How does a helical protein grip a surface of short strands and loops, where glycines offer no side chain, methionines offer flexible hydrocarbon and sulfur, and histidines can either pack or hydrogen-bond? That is the problem posed by this site on a polymer-forming cytoskeletal protein from Acinetobacter. The starting design is a 91-residue minibinder that meets it with two helices and adjoining loops. All structures here are models, and their effects on binding are computed estimates, untested by experiment.

Target sequence: MLNIENNLIIHEKIDQDVTILKGGFLTLHGQITRNLYIQAGGTAVIHGMVVENLYIDPQGTAIVNGMVCKDVLNKGSFSATGMVCGNVINLSKD

Starting binder sequence: NNEYKNMTSKEFYDIAKTLAEMVVLALKKTKGNLEKVEKLMKKHAEVHPELFAAKDFKKFAKILLRKELKKEGIKDKYSKELMKILEKLTN

This is the structural model for those sequences.
Amino acid sequence: MLNIENNLIIHEKIDQDVTILKGGFLTLHGQITRNLYIQAGGTAVIHGMVVENLYIDPQGTAIVNGMVCKDVLNKGSFSATGMVCGNVINLSKD
Amino acid sequence: NNEYKNMTSKEFYDIAKTLAEMVVLALKKTKGNLEKVEKLMKKHAEVHPELFAAKDFKKFAKILLRKELKKEGIKDKYSKELMKILEKLTN
């Protein structure tokens, strides 16, 4: 499990689960070969790939311009111009 | 949005490799739906115009997409269309 609590731009492959903590801001051009978890106050901008699931906690934010290869479980804020290959399950309040 | 200005050739190579893998996986997940895969590629280029204009990215994207298509055994008719789409987007 890789924890991100700062501002990072990543171009390479990450062969583990990733969690964006409060204050973390990930810009991903490469890929995460497993799951991405976004905690409250965390942000991810995905231009590359998340090969498994994307989980967004309340007050977490994800923007997907690339691809999530399985499901998105959204309890926070999610938008996509890219592709979600599985289901987008929105559990956040309106 | 000029984050690509100071990027190295290796960083462009890594991005191009991810794009190639994403295109082939999208083709497989959509069961050969070239229209959906083309839409993904076009949107990616719209979000990243300076990337698709960069010389190193253009070179690596073409090489690596062709390599990935061959590695994954993608039929020639799909491969030719996908390379044609990439050529248009890197023009």
């Amino acid at each position: 499990m890789l924890n991100i609590e700062n501002n990072l731009i990543i171009h390479e492959k990450i062969d583990q689960d990733v969690t964006i903590l409060k204050g973390g801001f990930l810009t991903l051009h490469g890929q995460i070969t497993r799951n991405l978890y976004i905690q409250a106050g965390g942000t991810a901008v995905i231009h590359g790939m998340v090969v498994e699931n994307l989980y967004i906690d309340p007050q977490g934010t994800a923007i997907v311009n690339g691809m999530v290869c399985k499901d998105v479980l959204n309890k926070g804020s999610f938008s996509a111009t890219g592709m979600v290959c599985g289901n987008v399950i929105n559990l956040s309040k309106d | 949005n000029n984050e690509y200005k100071n990027m190295t050739s290796k960083e462009f190579y890594d991005i191009a490799k991810t794009l190639a893998e994403m295109v082939v996986l999208a083709l497989k997940k959509t069961k050969g739906n070239l229209e959906k895969v083309e839409k993904l590629m076009k949107k990616h280029a719209e979000v990243h115009p300076e990337l698709f204009a960069a010389k190193d990215f253009k070179k690596f994207a073409k090489i690596l997409l062709r390599k990935e298509l061959k590695k994954e055994g993608i039929k020639d008719k799909y491969s030719k269309e996908l390379m044609k789409i990439l050529e248009k987007l890197t023009n």

Each trial mutates the template, meaning the best design so far, and is compared with it. Mutations are always in the binder.

Q: True or false: relative to the starting design, His44 to Tyr is predicted to favor binding.

A: True, and Tyr44 enters the template. In helix 2, histidine packs against target His47, whereas tyrosine only grazes target His47 and Asn65. Binder Met22 gains a contact with target Gly48, but the contacts at position 44 itself do not explain the gain.

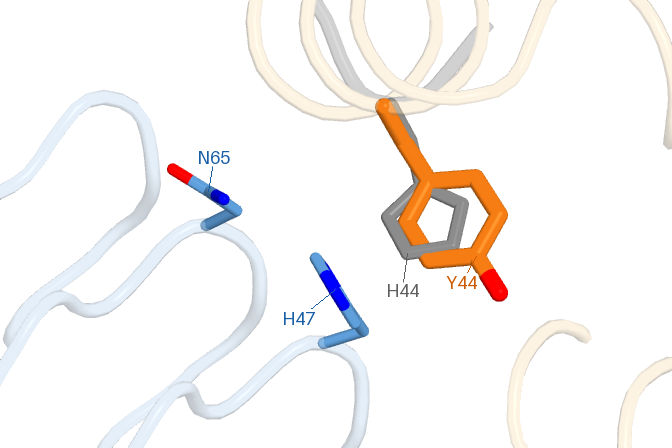
His44 to Tyr beside target His47 and Asn65, with the old side chain gray, the new one orange and target residues blue. Each close-up shows one of several predicted models, with close polar atoms joined by dashes; some don't hold up in repeat predictions, and the text doesn't count them.

Q: Would you expect Leu40 to Phe to help this binder engage the target?

A: Yes, it should help, and it is kept. This helix 2 leucine rests on target Gly82 and Met83; phenylalanine also reaches Gly66. A flat ring plausibly suits the backbone that glycines leave exposed. Other contacts shift too, and binder Asp14 no longer sits close to the like-charged target Glu12.

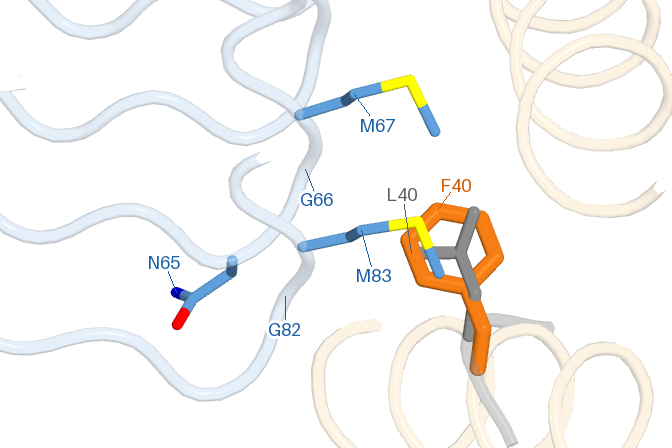
Leu40 to Phe with target Gly66, Met67, Gly82 and Met83.

Q: Is there any binding benefit from Glu3 to Asp?

A: Neither benefit nor harm is predicted, so Glu3 stays. The shorter loop residue gives up a hydrogen bond to target His29 and merely brushes target Ile9. That bond appears dispensable.

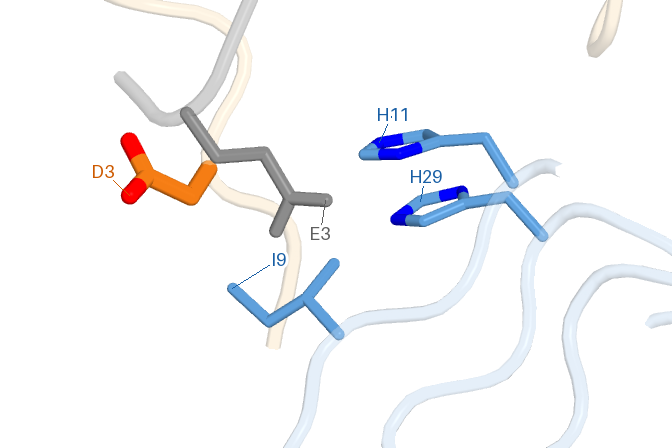
Glu3 to Asp with target Ile9, His11 and His29.

Q: True or false: Leu25 to Met is predicted to improve on the template's binding.

A: True, and Met25 is carried forward. From helix 1, leucine contacts target Met67, while methionine extends to Cys69 as well. A longer, unbranched chain may settle more easily against these sulfur-bearing residues, though contacts also change at binder Asp14 and Thr18.

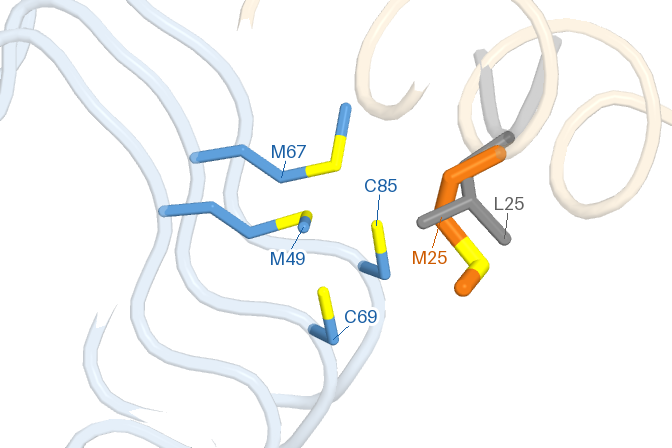
Leu25 to Met with target Met49, Met67, Cys69 and Cys85.

Q: Would you expect Lys43 to Asn to strengthen engagement?

A: No, predicted engagement is about the same, and Lys43 remains. Lysine in helix 2 hardly reaches target Thr81, while asparagine hydrogen-bonds to its backbone. The new bond may only replace one that water would supply.

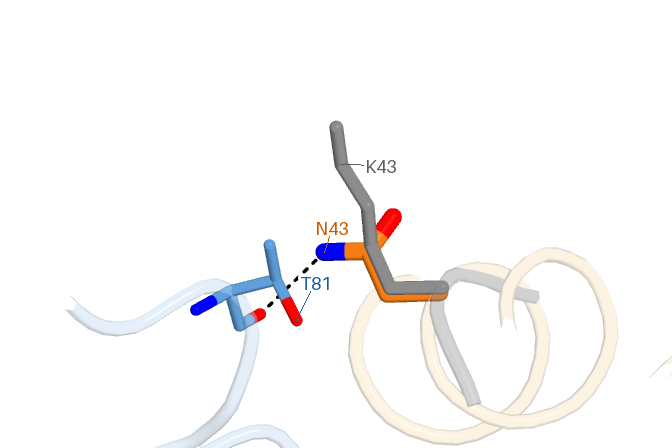
Lys43 to Asn beside target Thr81.

Q: Does Met22 to Ala bring any binding benefit?

A: None; it is a predicted liability, and Met22 is retained. This helix 1 methionine spans target Gly48, Met49, Gly66 and Met67. Alanine reaches only Met49, probably leaving a hollow that the new contact between binder Thr18 and target Met49 cannot make up for.

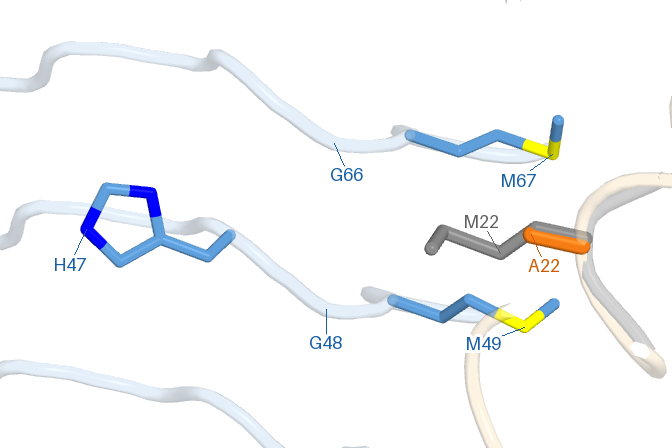
Met22 to Ala with target Gly48, Met49, Gly66 and Met67.

Q: True or false: together, Glu3 to Gln, Glu11 to Pro, Asp14 to Val and Phe40 to Arg are predicted to favor binding.

A: False; they strongly disfavor it in the model, and all are dropped. Binder Gln3 loses hold of target His29. In helix 1, Pro11 and Val14 still touch target His11, and Val14 adds Glu12. Binder Arg40 hydrogen-bonds to the backbone of target Thr81 and keeps Gly82 and Met83, but loses the ring's contacts with Gly66 and Met67. The pose shifts, pulling binder Tyr4 and Met7 off the target's histidines. A proline in a helix and a charge on a nonpolar patch are both suspects, but neither is isolated.

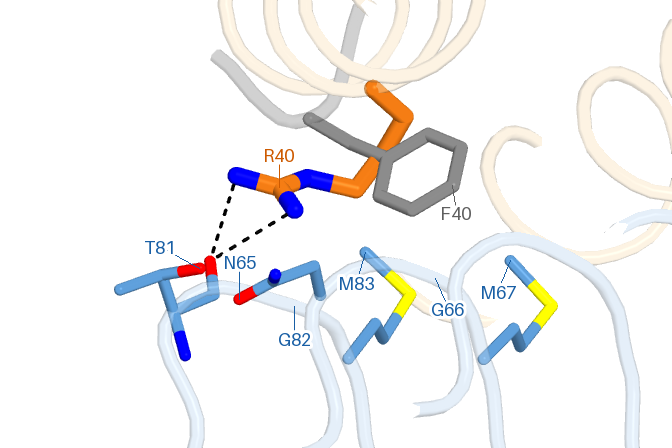
Phe40 to Arg with target Gly66, Met67, Thr81, Gly82 and Met83.

Q: Would you expect Glu11 to Arg to help the binder engage?

A: No, the model shows little change, so the template stands. Either side chain lies against target His11, suggesting that the sign of the charge matters little here.

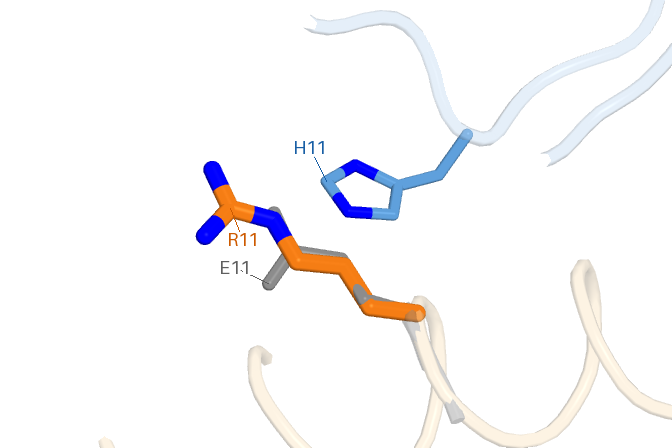
Glu11 to Arg beside target His11.

Q: Is anything gained in binding from Glu3 to Met?

A: No gain or loss is predicted, and it is not kept. Methionine preserves the packing on target His29 without the hydrogen bond. As with aspartate, losing that bond has no evident cost.

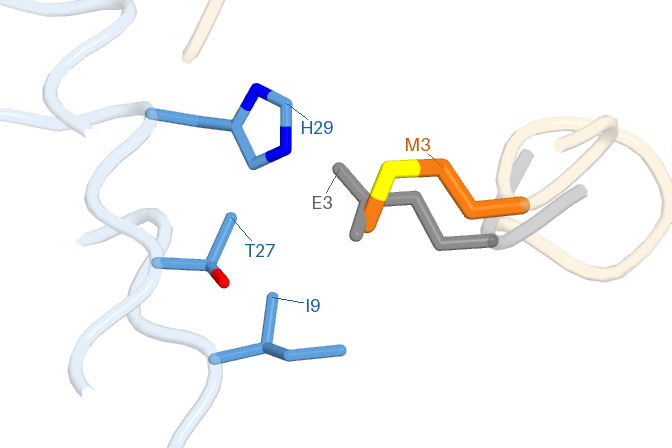
Glu3 to Met with target Ile9, Thr27 and His29.

Q: True or false: combining Ile15 to Ala, Lys29 to Pro, Lys43 to Val and Val47 to Asn is predicted to favor binding.

A: False; predicted binding is much poorer, and the set is discarded. In helix 1, Ala15 loses isoleucine's packing on target His11 and His29, while Pro29 still meets target Cys85. In helix 2, Val43 now rests on target Thr81, and Asn47 trades packing on target Asn65 for a hydrogen bond to Thr81. Binder Tyr44 also gains a bond to the backbone of target His47. Lost packing or a proline-strained helix could outweigh these bonds, but the causes cannot be separated.

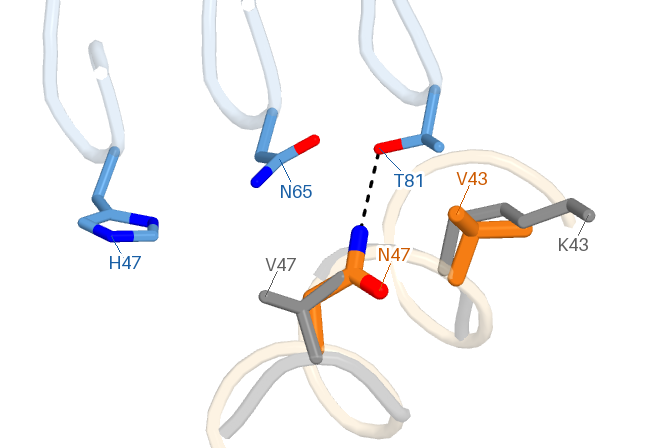
Val47 to Asn and Lys43 to Val with target His47, Asn65 and Thr81.

Q: Would you expect Tyr4 to Phe, Met7 to Leu, Glu11 to Gln and His48 to Asn to help when made together?

A: Yes, they should help, and all four join the template. The binder's loop residues Phe4 and Leu7 keep their predecessors' packing on target His29 and His11, respectively. Binder Gln11 stays on target His11 and adds a hydrogen bond to Glu12. Binder Asn48, in a loop, still packs on target His47 but loses the hydrogen bond to it. Binder Thr18 gains a bond to target Gln31. No single mutation can be credited.

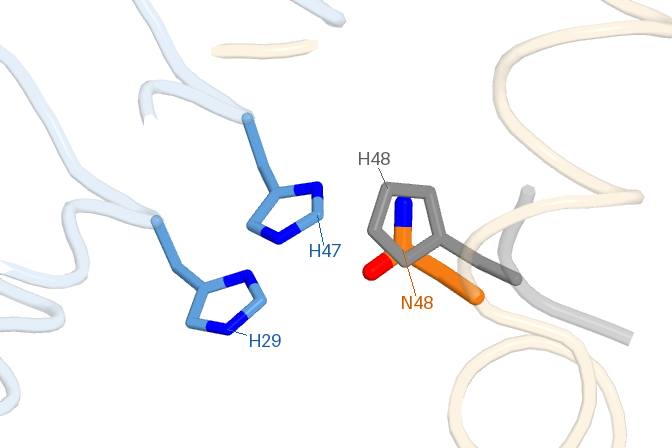
His48 to Asn with target His29 and His47.

Q: Is there a binding benefit from Lys43 to Ile?

A: The prediction is neutral, so lysine stays. Isoleucine turns a glancing contact with target Thr81 into packing, yet this seems to count no more than asparagine's hydrogen bond did.

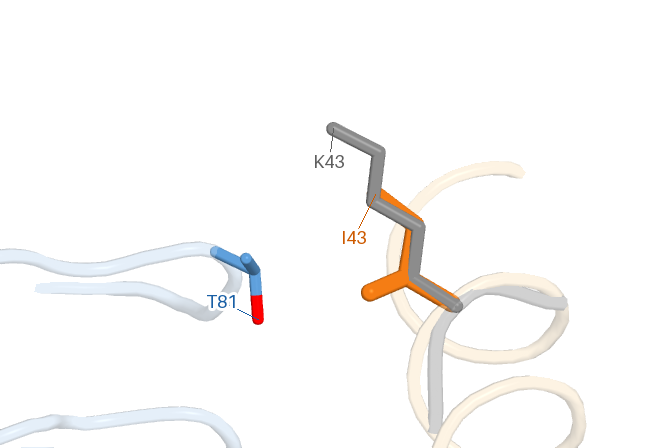
Lys43 to Ile beside target Thr81.

Q: True or false: Lys29 to Arg is predicted to favor binding over the template.

A: False; modeled binding is essentially unaffected, and Lys29 remains. Both long side chains lie along target Met83 and Cys85. Arginine lacks lysine's hydrogen bond to the Cys85 backbone, so that bond seems optional.

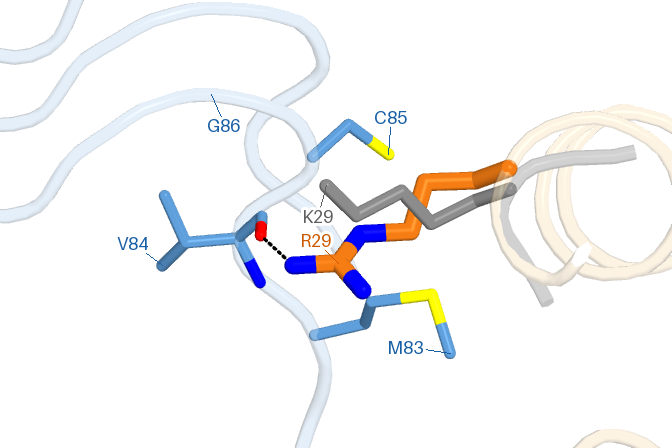
Lys29 to Arg with target Met83, Val84 and Cys85.

Q: Would you expect Gln11 to Glu to aid engagement?

A: No, it looks unchanged in the prediction, and Gln11 stays. Glutamate keeps the contact with target His11 but loses the bond to Glu12. Since this reversal costs little, the earlier four-mutation gain probably does not depend on glutamine.

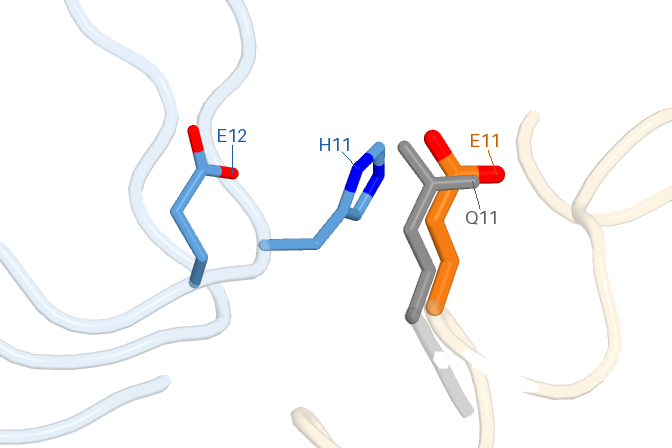
Gln11 to Glu with target His11 and Glu12.

Q: Does Glu21 to Asp offer any binding benefit?

A: No benefit and no harm are predicted, so it is set aside. In helix 1, either acid hydrogen-bonds to target Gln31. Aspartate also touches target Met49, but a charged group is probably a poor partner for methionine.

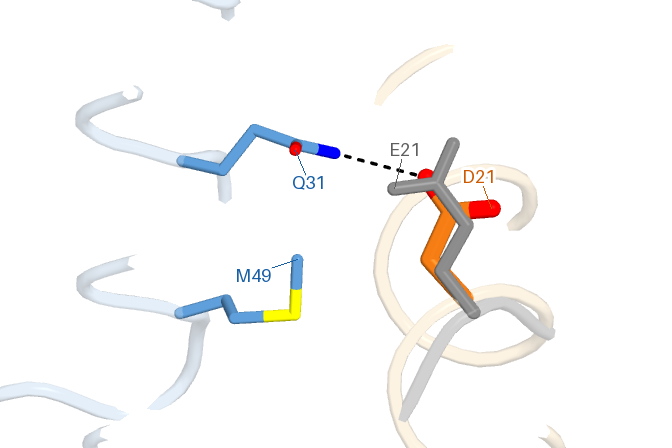
Glu21 to Asp with target Gln31 and Met49.

Q: True or false: Tyr44 to Arg is predicted to favor binding.

A: False; the computed result is about level, and Tyr44 is retained. Where tyrosine skims target His47 and Asn65, arginine packs on Asn65 and hydrogen-bonds to its backbone and to target Thr81. The cost of stripping water from a charged group may offset those bonds.

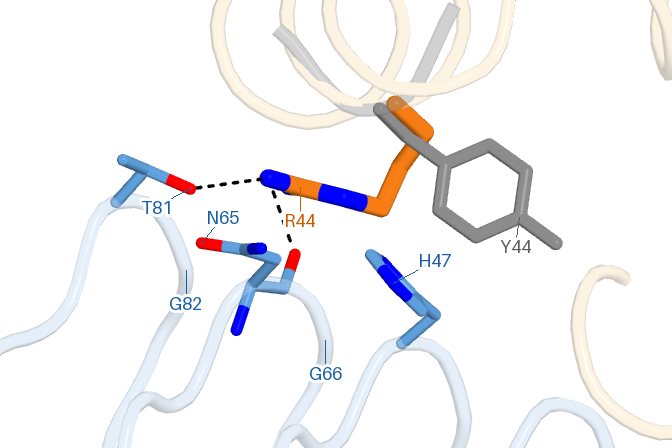
Tyr44 to Arg with target His47, Asn65 and Thr81.

Q: Would you expect Lys43 to Arg to help?

A: No, predicted engagement hardly moves, and the template is unchanged. Both residues carry a positive charge and only brush target Thr81, consistent with a tolerant position at the rim.

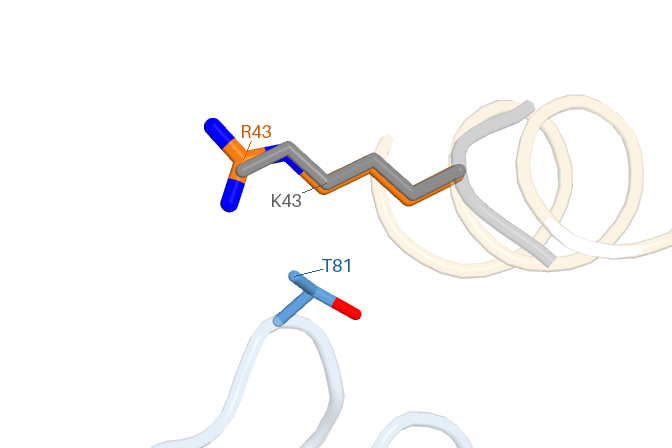
Lys43 to Arg beside target Thr81.

Q: Is there any binding benefit from Leu27 to Val?

A: None is predicted, nor any harm, and Leu27 stays. Neither side chain at this helix 1 position makes lasting contact with the target.

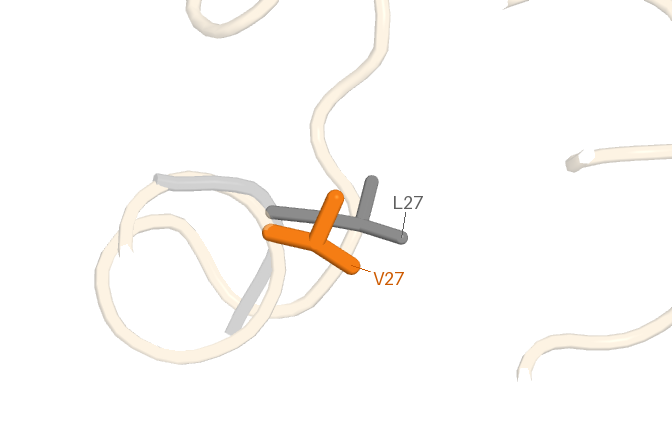
Leu27 to Val, with no target residue close enough to be drawn.

Q: True or false: Met22 to Leu, Ala26 to Thr, Phe40 to Ala and Val47 to Leu are together predicted to favor binding.

A: False; the prediction is far worse, and none is kept. In the template, Met22 and Phe40 cover the target's glycines and methionines, Ala26 in helix 1 meets target Met83, and Val47 meets target Asn65. The variant cannot be placed reliably, so its contacts are unknown. Reshaping so much packing at once may spoil the fit, but no one mutation can be blamed.

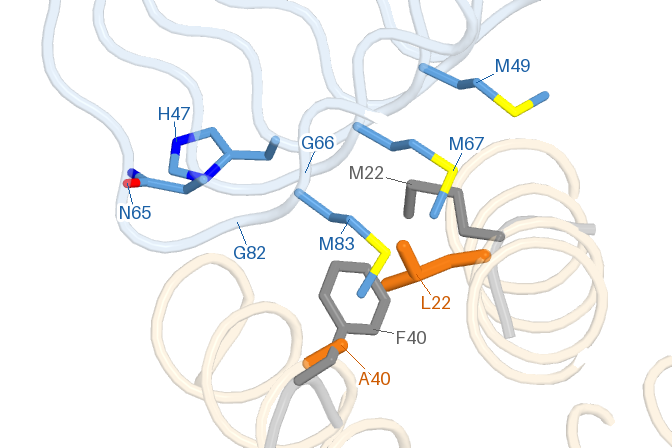
Met22 to Leu and Phe40 to Ala, laid onto the template's pose, with target Met49, Gly66, Met67, Gly82 and Met83.

The best design overall carries Tyr4 to Phe, Met7 to Leu, Glu11 to Gln, Leu25 to Met, Leu40 to Phe, His44 to Tyr and His48 to Asn. It is predicted to bind far better than the start, with a confidently modeled interface.

Final binder sequence: NNEFKNLTSKQFYDIAKTLAEMVVMALKKTKGNLEKVEKFMKKYAEVNPELFAAKDFKKFAKILLRKELKKEGIKDKYSKELMKILEKLTN

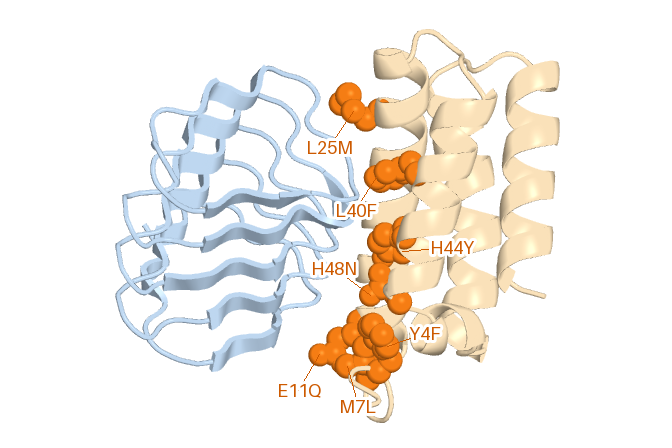
The final complex, with the target pale blue, the binder pale orange and side chains that differ from the start as orange spheres.

The predictions favor nonpolar coverage of target Gly48, Met49, Gly66, Met67, Gly82 and Met83. On the binder, that means a long side chain such as methionine at 22, a flexible methionine at 25 and an aromatic ring at 40. Position 44 does better with tyrosine than histidine, and arginine serves about as well as tyrosine. Binder Phe4, Leu7 and Ile15 pack on target His11 and His29, and binder Thr18 and Glu21 hydrogen-bond to target Gln31, though their individual worth is not established.

Binder positions 3, 11, 21, 27, 29 and 43 tolerate the single mutations tried, and gaining or losing a hydrogen bond at the rim makes little predicted difference. The clearest thing to avoid is shrinking Met22 to alanine. Helix prolines, arginine or alanine at 40 and alanine at 15 also call for caution, although they appear only within combinations that fare much worse in the models.